A minibinder against a polymerase nucleotidyl transferase domain

The binder covers a mostly helical surface of a polymerase nucleotidyl transferase domain-containing protein from Gammaproteobacteria, where hydrophobic patches lie among charged side chains and beside a strand. All structures and binding outcomes described here come from prediction, with nothing measured.

Target sequence: MAADYEPLLDAGIHPMSVPDMKEMLVDAFNDGKEHREYLYSRLHVFLENLAQLIGRPFRVWIDGSFLSNKPEPADVDLVVIAEARCLNALGEQEKEALRQIFGTERQTVKQRFSCDVYLMLEGDADQERYWRNLFGHDRDGRPKGIVEVGL

Starting binder, 69 residues: DDDIENFRKWMNEFQGPGPFGKDAKPKPPTPESIRWFDILFAAIRIAASGPMTFREALRELLALAEALS

A model of the two together, with the target as the first chain:
């Protein structure tokens, strides 16, 4: 059995503000706080750059051991949720950057920003079902909470 | 929805079926690909401030990186 850390949130999707998320994931910790500050700063940089690329608003679901009491999670798991209409309106170089970020260079993004990133389209019921199921359960199939933030 | 289908078609031309990136085989990171991403995101931020376009900012940053190497 893999090491079990208690989830920070009950099962379900938990909308919250970015400052509230930072407090829960970073500021509330004593053990591992410096590591969590590092992860959060890389997450913040990634999301700010993404917002400049695709425009606001969009939503993000955050999951993984970052949402547990594990002091030093390895990375941040996230799904970016954006409107297809907005993404289709981007210029060709911006769309090519999306393909690199979420596709061909995804492992580079993970190494550079500690973010394991995925993209979902607003209103895509099949993708929503897939990500709710995957993010909403731990490795043993038990329900767990995930965070949703709007950006 | 036509917008969803249009984006899926575009993305799926570069990936297999399923969620974006799920079935793809992403390239391993290299020092060069990491440096590329730092330049890419810097260009994105420069373009957001204007007046330079993303293409122009990317060109300038690539030229500067070459001159300093």
């Amino acid at each position: 059995m893999a090491a079990d850390y208690e989830p920070l949130l009950d099962a379900g999707i938990h909308p919250m503000s970015v400052p509230d998320m930072k407090e829960m994931l970073v500021d509330a910790f004593n053990d591992g706080k410096e590591h969590r500050e590092y992860l959060y700063s890389r997450l913040h940089v990634f999301l700010e750059n993404l917002a400049q690329l695709i425009g606001r608003p969009f939503r993000v679901w955050i999951d993984g051991s970052f949402l547990s009491n594990k002091p030093e999670p390895a990375d941040v798991d996230l799904v970016v949720i954006a409107e297809a209409r907005c993404l289709n309106a981007l210029g060709e170089q911006e769309k090519e950057a999306l393909r690199q970020i979420f596709g061909t260079e995804r492992q580079t993004v993970k190494q550079r920003f500690s973010c394991d990133v995925y993209l979902m389209l607003e209103g895509d019921a099949d993708q929503e079902r897939y990500w709710r199921n995957l993010f909403g359960h731990d490795r043993d199939g038990r329900p767990k909470g995930i965070v949703e933030v709007g950006l | 929805d036509d917008d969803i289908e249009n984006f899926r078609k575009w993305m799926n031309e570069f990936q297999g079926p399923g969620p974006f990136g799920k079935d793809a085989k992403p390239k391993p990171p290299t020092p060069e690909s990491i440096r590329w991403f730092d330049i890419l995101f810097a260009a994105i931020r420069i373009a957001a401030s204007g007046p330079m376009t993303f293409r122009e900012a990317l060109r300038e940053l690539l030229a500067l990186a070459e001159a300093l190497s």

The binder's first helix lies against target residues Leu87, Arg99 and Leu121. A long loop passes the target's Tyr130 and Gln107, the second helix covers its Phe46, Ile101 and Phe113, and the third reaches its Gln93. Each candidate carries substitutions in the binder and is compared with the reference, the best design so far.

The first candidate combines P17D and K27N, and predicted affinity increases. Both are in the long loop, where position 17 has no lasting target contact before or after. Asn27 keeps the backbone hydrogen bond to the target's Thr104 and replaces the lysine's salt bridge to Glu105 with a hydrogen bond and close packing. A short amide seems to suit this site, although Asp17 may contribute. Both substitutions are carried forward.

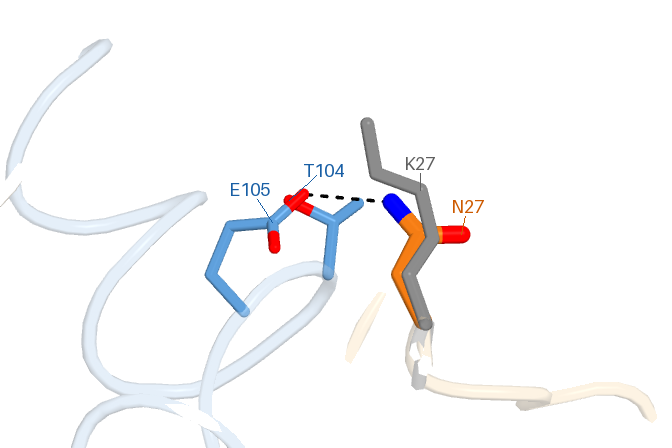
K27N beside target residues Thr104 and Glu105, with the old side chain gray, the new one orange and the target's residues blue. Only one of the repeated predictions is pictured each time, with dashes for its possible hydrogen bonds; the text follows the consensus of the predictions, so the two can differ.

With W10F, G21P and R55K, predicted affinity rises again. Phe10 in the first helix lies against the target's Lys95 and Arg99, as tryptophan did, and Lys55 keeps the contact with target Gln93. Pro21 has no persistent partner here but could stiffen the loop. The binder's Gln15 gains contact with target Leu119. No single cause stands out, and all three enter the reference.

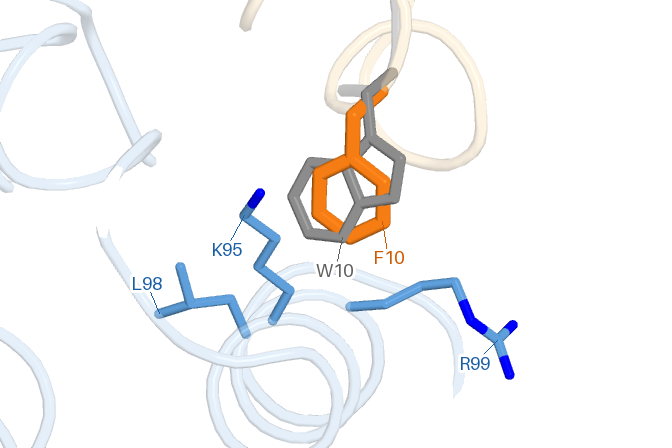
W10F with target residues Lys95, Leu98 and Arg99.

F14S with F41S is strongly disfavored by the calculation. In the reference, Phe14 rests against the target's Arg99, Phe102 and Gly103, while Phe41 in the second helix sits among its Phe46, Asn49, Ile101 and Phe113. The candidate cannot be placed reliably, plausibly because serine is too small and polar to cover either patch.

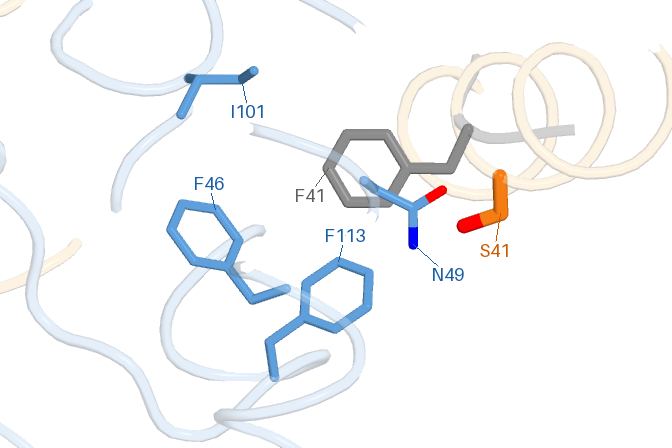
F41S laid onto the reference pose, with target residues Phe46, Asn49, Ile101 and Phe113.

P28S and F54H together lower predicted affinity. Loop residue Pro28 only grazes the target's Gln107 and Thr108, and serine drifts clear. In the third helix, His54 hydrogen bonds to target Glu94 but gives up phenylalanine's contact with Gln93. The binder's Trp36 and Leu40 also lose contacts, so the new bond may not repay the lost packing. The reference stands.

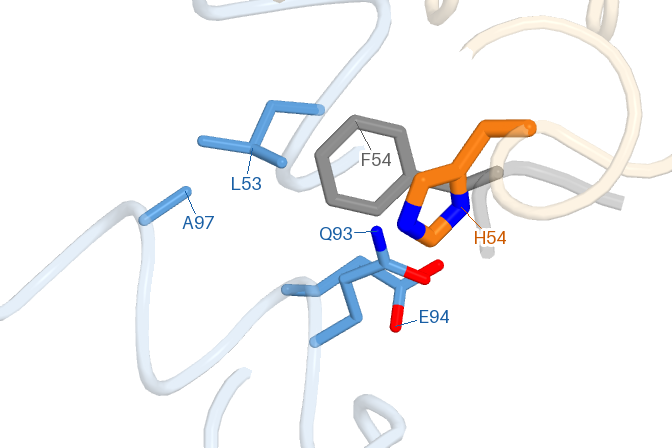
F54H among target residues Leu53, Gln93, Glu94 and Ala97.

For F14Y with F41Q, predicted affinity falls sharply. Tyr14 leaves the phenylalanine's site for the target's Thr104, and Gln41 retains only target Phe113 among its former partners. The binder's Met11 also shifts from target Leu119 and Leu121 toward Arg99. Both substitutions bring polar groups to largely nonpolar sites, and either could be responsible.

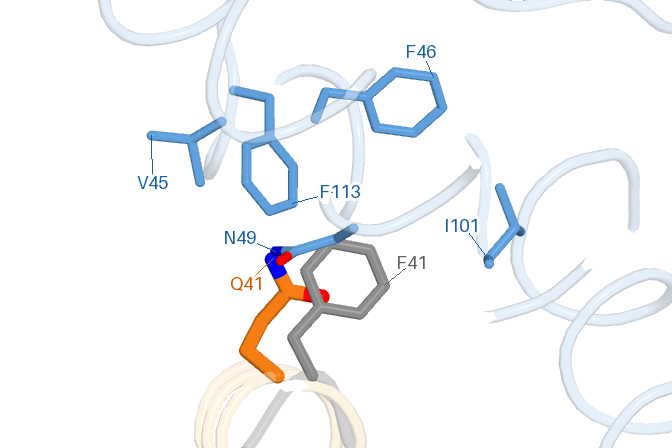
F41Q with target residues Val45, Phe46, Asn49, Ile101 and Phe113.

The combination of I4L, F7M and F20Q brings a large drop in predicted affinity. In the first helix, Leu4 trades the target's Gly123 for Leu121, and Met7 keeps the ring's partners while adding target Ala84. Gln20 only brushes the target's Tyr118, which Phe20 lay against. The loop also loses its backbone bond to target Thr104, so a disturbed loop may outweigh the contacts gained.

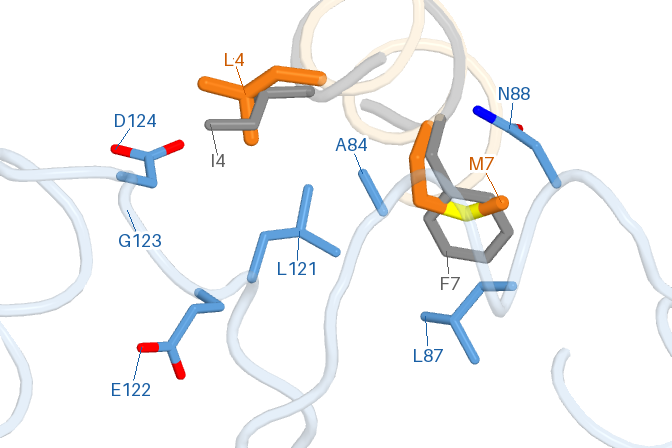
F7M and I4L near target residues Ala84, Leu87, Asn88, Leu121 and Asp124.

Predicted affinity decreases with D3E, S33N and I34V. Glu3 keeps the aspartate's contacts and adds a hydrogen bond to the target's Asn88. In the second helix, however, Asn33 loses serine's hydrogen bond to target Thr108, and the shorter Val34 hardly reaches target Gln111. These losses are the likelier cause, suggesting a close fit at this end of the helix.

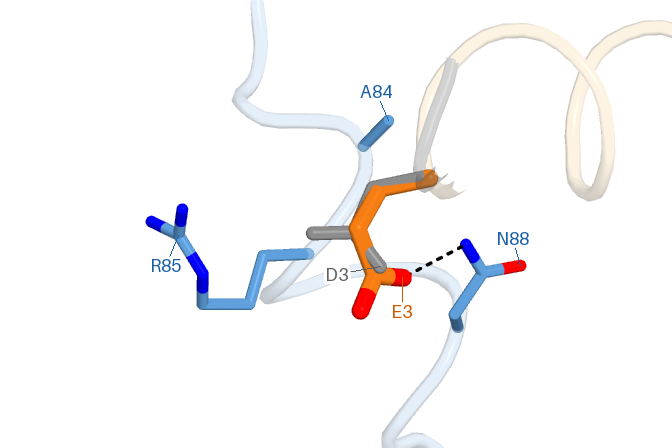
D3E beside target residues Ala84, Arg85 and Asn88.

The calculation heavily disfavors N27R with F41M. Arg27 loses the hydrogen bonds to the target's Thr104 and Glu105 and just skims Gln107. Met41 stays in the hydrophobic site but no longer reaches target Phe46, and the binder's Ser33 parts from target Thr108. Methionine may be a poor stand-in for a flat ring, though the detached loop could matter as much.

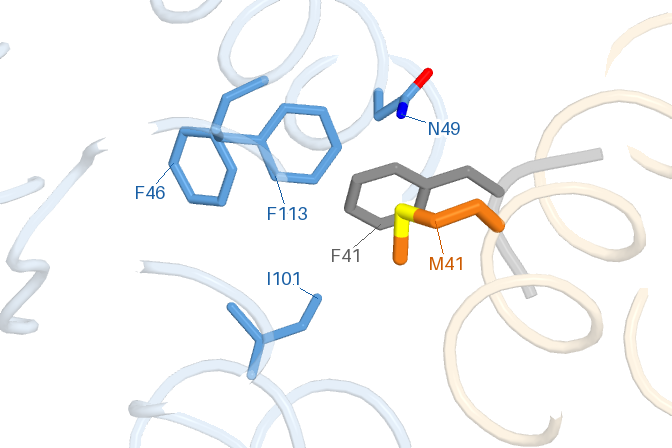
F41M among target residues Phe46, Asn49, Ile101 and Phe113.

F20N, P26V and S69Q leave predicted affinity essentially unchanged. Asn20 gives up the contact with the target's Tyr118, Val26 keeps target Gln107 but loses Arg106, and the terminal residue stays free either way. These loop contacts appear dispensable, unless opposing effects cancel. The reference is retained.

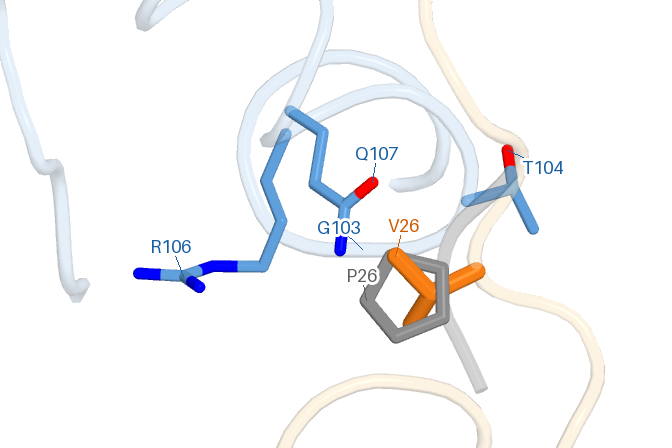
P26V near target residues Gly103, Thr104, Arg106 and Gln107.

N6D, F10L and F20N are disfavored by the calculation. Asp6 loses the hydrogen bond from Asn6 to the target's Asn88, and Leu10 fails to hold target Lys95 and Arg99. Asn20 this time hydrogen bonds to target Tyr130. Since F20N was tolerated in the previous candidate, the first helix is the likelier source, perhaps because a ring covers those long basic side chains better than leucine does.

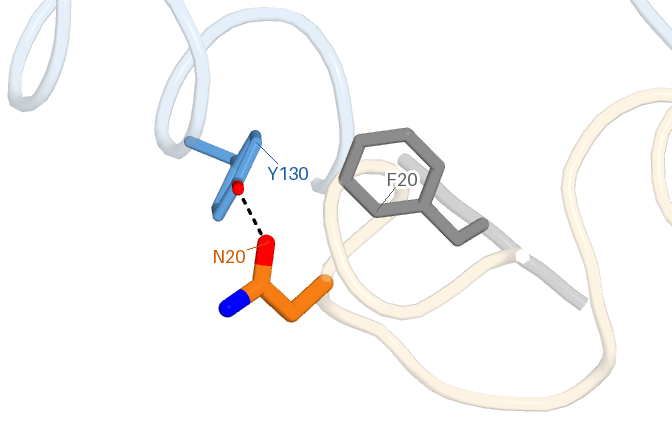
F20N beside the target's Tyr130, with the old binder laid onto the new pose.

Introducing F14W, G18M and I34Y reduces predicted affinity. Trp14 keeps the phenylalanine's partners, Met18 reaches the target's Tyr130, and Tyr34 extends from target Gln111 to Thr108 and Arg112. Yet the binder's Asn27 loses its hydrogen bonds to target Thr104 and Glu105. The added bulk may pull the loop out of position.

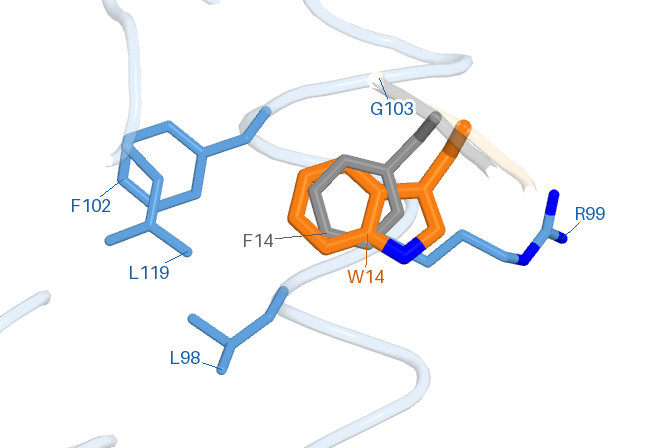
F14W with target residues Leu98, Arg99, Phe102, Gly103 and Leu119.

D3E with E13D makes little difference in the calculation. Glu3 again adds a hydrogen bond to the target's Asn88, while the shorter Asp13 loses a marginal contact with target Arg99. The binder's Met11 moves toward target Arg99 and Phe102. Neither substitution is kept, and the result supports the idea that positions 33 and 34 caused the earlier decrease with D3E.

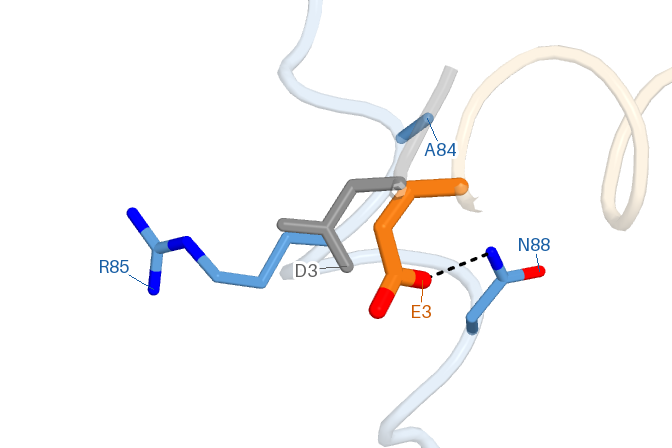
D3E with target residues Ala84, Arg85 and Asn88.

Pairing F14Y with S33A decreases predicted affinity steeply. No dependable pose emerges, so new contacts cannot be read. Alanine lacks the hydroxyl that serine offers the target's Thr108, while tyrosine adds one near its Phe102 and Gly103. Both candidates with Tyr14 fare very poorly, which hints that its hydroxyl is hard to accommodate, though neither tests it alone.

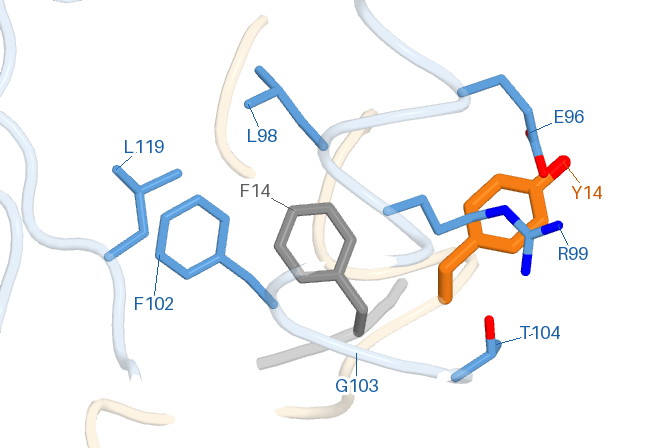
F14Y laid onto the reference pose, with target residues including Arg99, Phe102, Gly103 and Thr104.

F10P, P26K and F41H are strongly disfavored by the calculation. Again the binder's placement is uncertain. Pro10 removes the ring from the target's Lys95 and Arg99 and probably distorts the first helix. Lys26 puts a positive charge where proline met target Arg106, and His41 brings a polar ring to the hydrophobic site. Any of these could contribute.

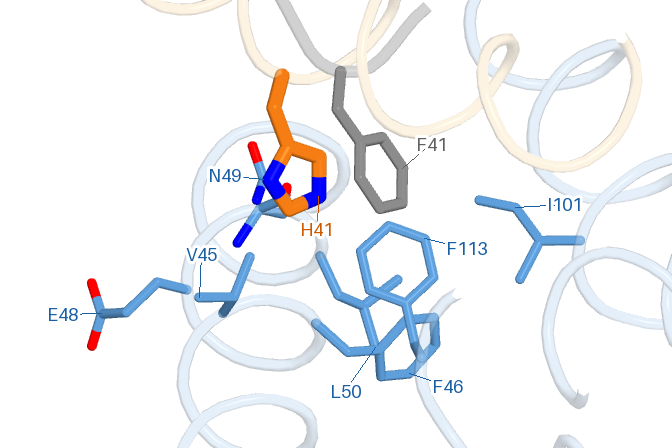
F41H laid onto the reference pose, with target residues including Phe46, Asn49, Ile101 and Phe113.

With F7A and P19L, predicted affinity increases. Ala7 still touches the target's Leu87 and Leu121, adds Ala84, and makes a backbone hydrogen bond to Asn88. Leu19 keeps target Tyr130 and exchanges Trp131 for Gln127. Binder residues Phe10, Met11 and Phe14 gain target Leu98, Leu87 and Leu119 respectively, although the helix tip loses some contacts. Removing the ring may let the helix settle closer, but Leu19 could share the credit. This becomes the reference.

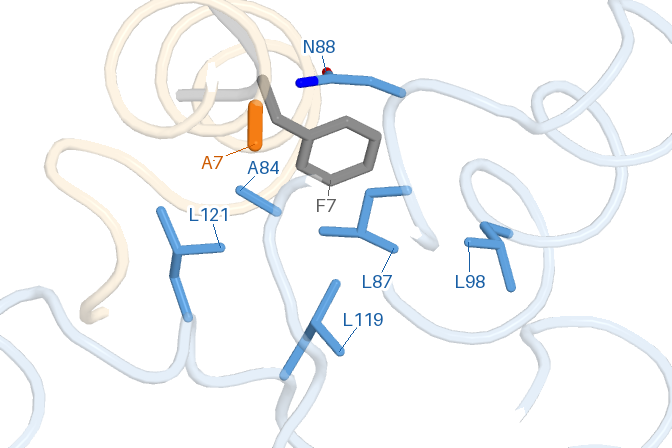
F7A among target residues Ala84, Leu87, Asn88, Leu98, Leu119 and Leu121.

I4L with F41M produces a large decrease in predicted affinity. Leu4 firms up a faint contact with the target's Leu121, but binder residues Ala7 and Met11 lose target Leu87. Met41 keeps target Phe113 and loses Phe46 and Asn49. Each substitution has appeared in another strongly disfavored candidate, so neither can be cleared.

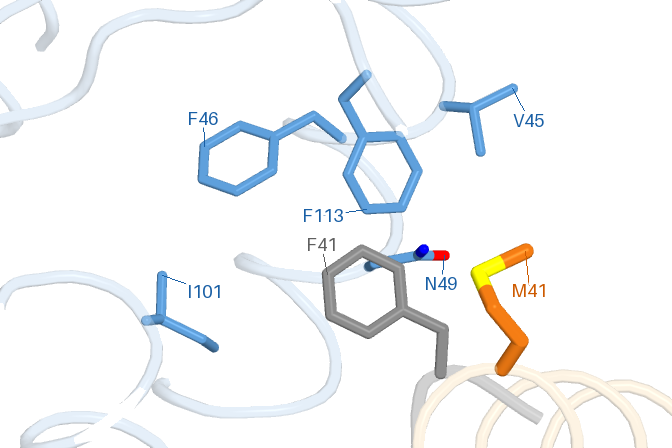
F41M with target residues Val45, Phe46, Asn49, Ile101 and Phe113.

The best design carries F7A, W10F, P17D, P19L, G21P, K27N and R55K. The calculation favors it greatly over the start and models its interface confidently.

Final sequence: DDDIENARKFMNEFQGDGLFPKDAKPNPPTPESIRWFDILFAAIRIAASGPMTFKEALRELLALAEALS

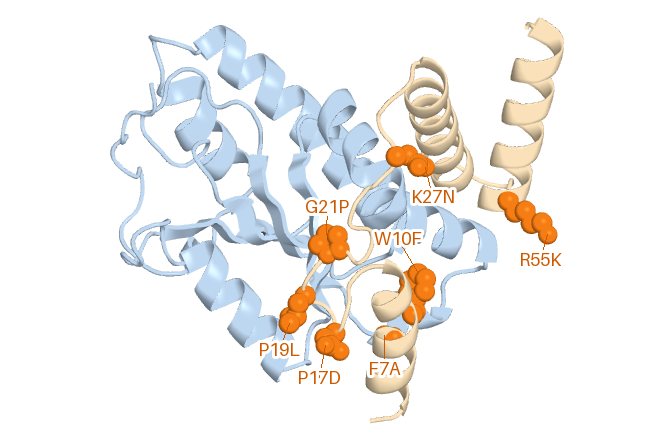
The final complex, with the target pale blue, the binder pale orange and the side chains that differ from the start as orange spheres.

The predictions favor a binder with phenylalanine at position 41, against the target's Phe46, Asn49 and Phe113. Every candidate replacing it fares far worse, though always alongside other substitutions. On the first helix, they favor a small residue at 7, with Phe10 and Phe14 flanking the target's Arg99 and Met11 reaching its Leu119 and Leu121. Binder residues Phe37, Ile44 and Phe54 extend the nonpolar coverage, and Arg8 and Asp38 pair with target Asp124 and Arg112, although of these only Phe54 was varied.

Short polar side chains are favored at binder positions 27 and 33, with asparagine holding the target's Thr104 and Glu105 and serine its Thr108. Positions 3, 13 and 69 appear more forgiving. The predictions argue against polar replacements for the interface phenylalanines in the helices, and against extra bulk or new contacts that come at the cost of the loop's hydrogen bonds.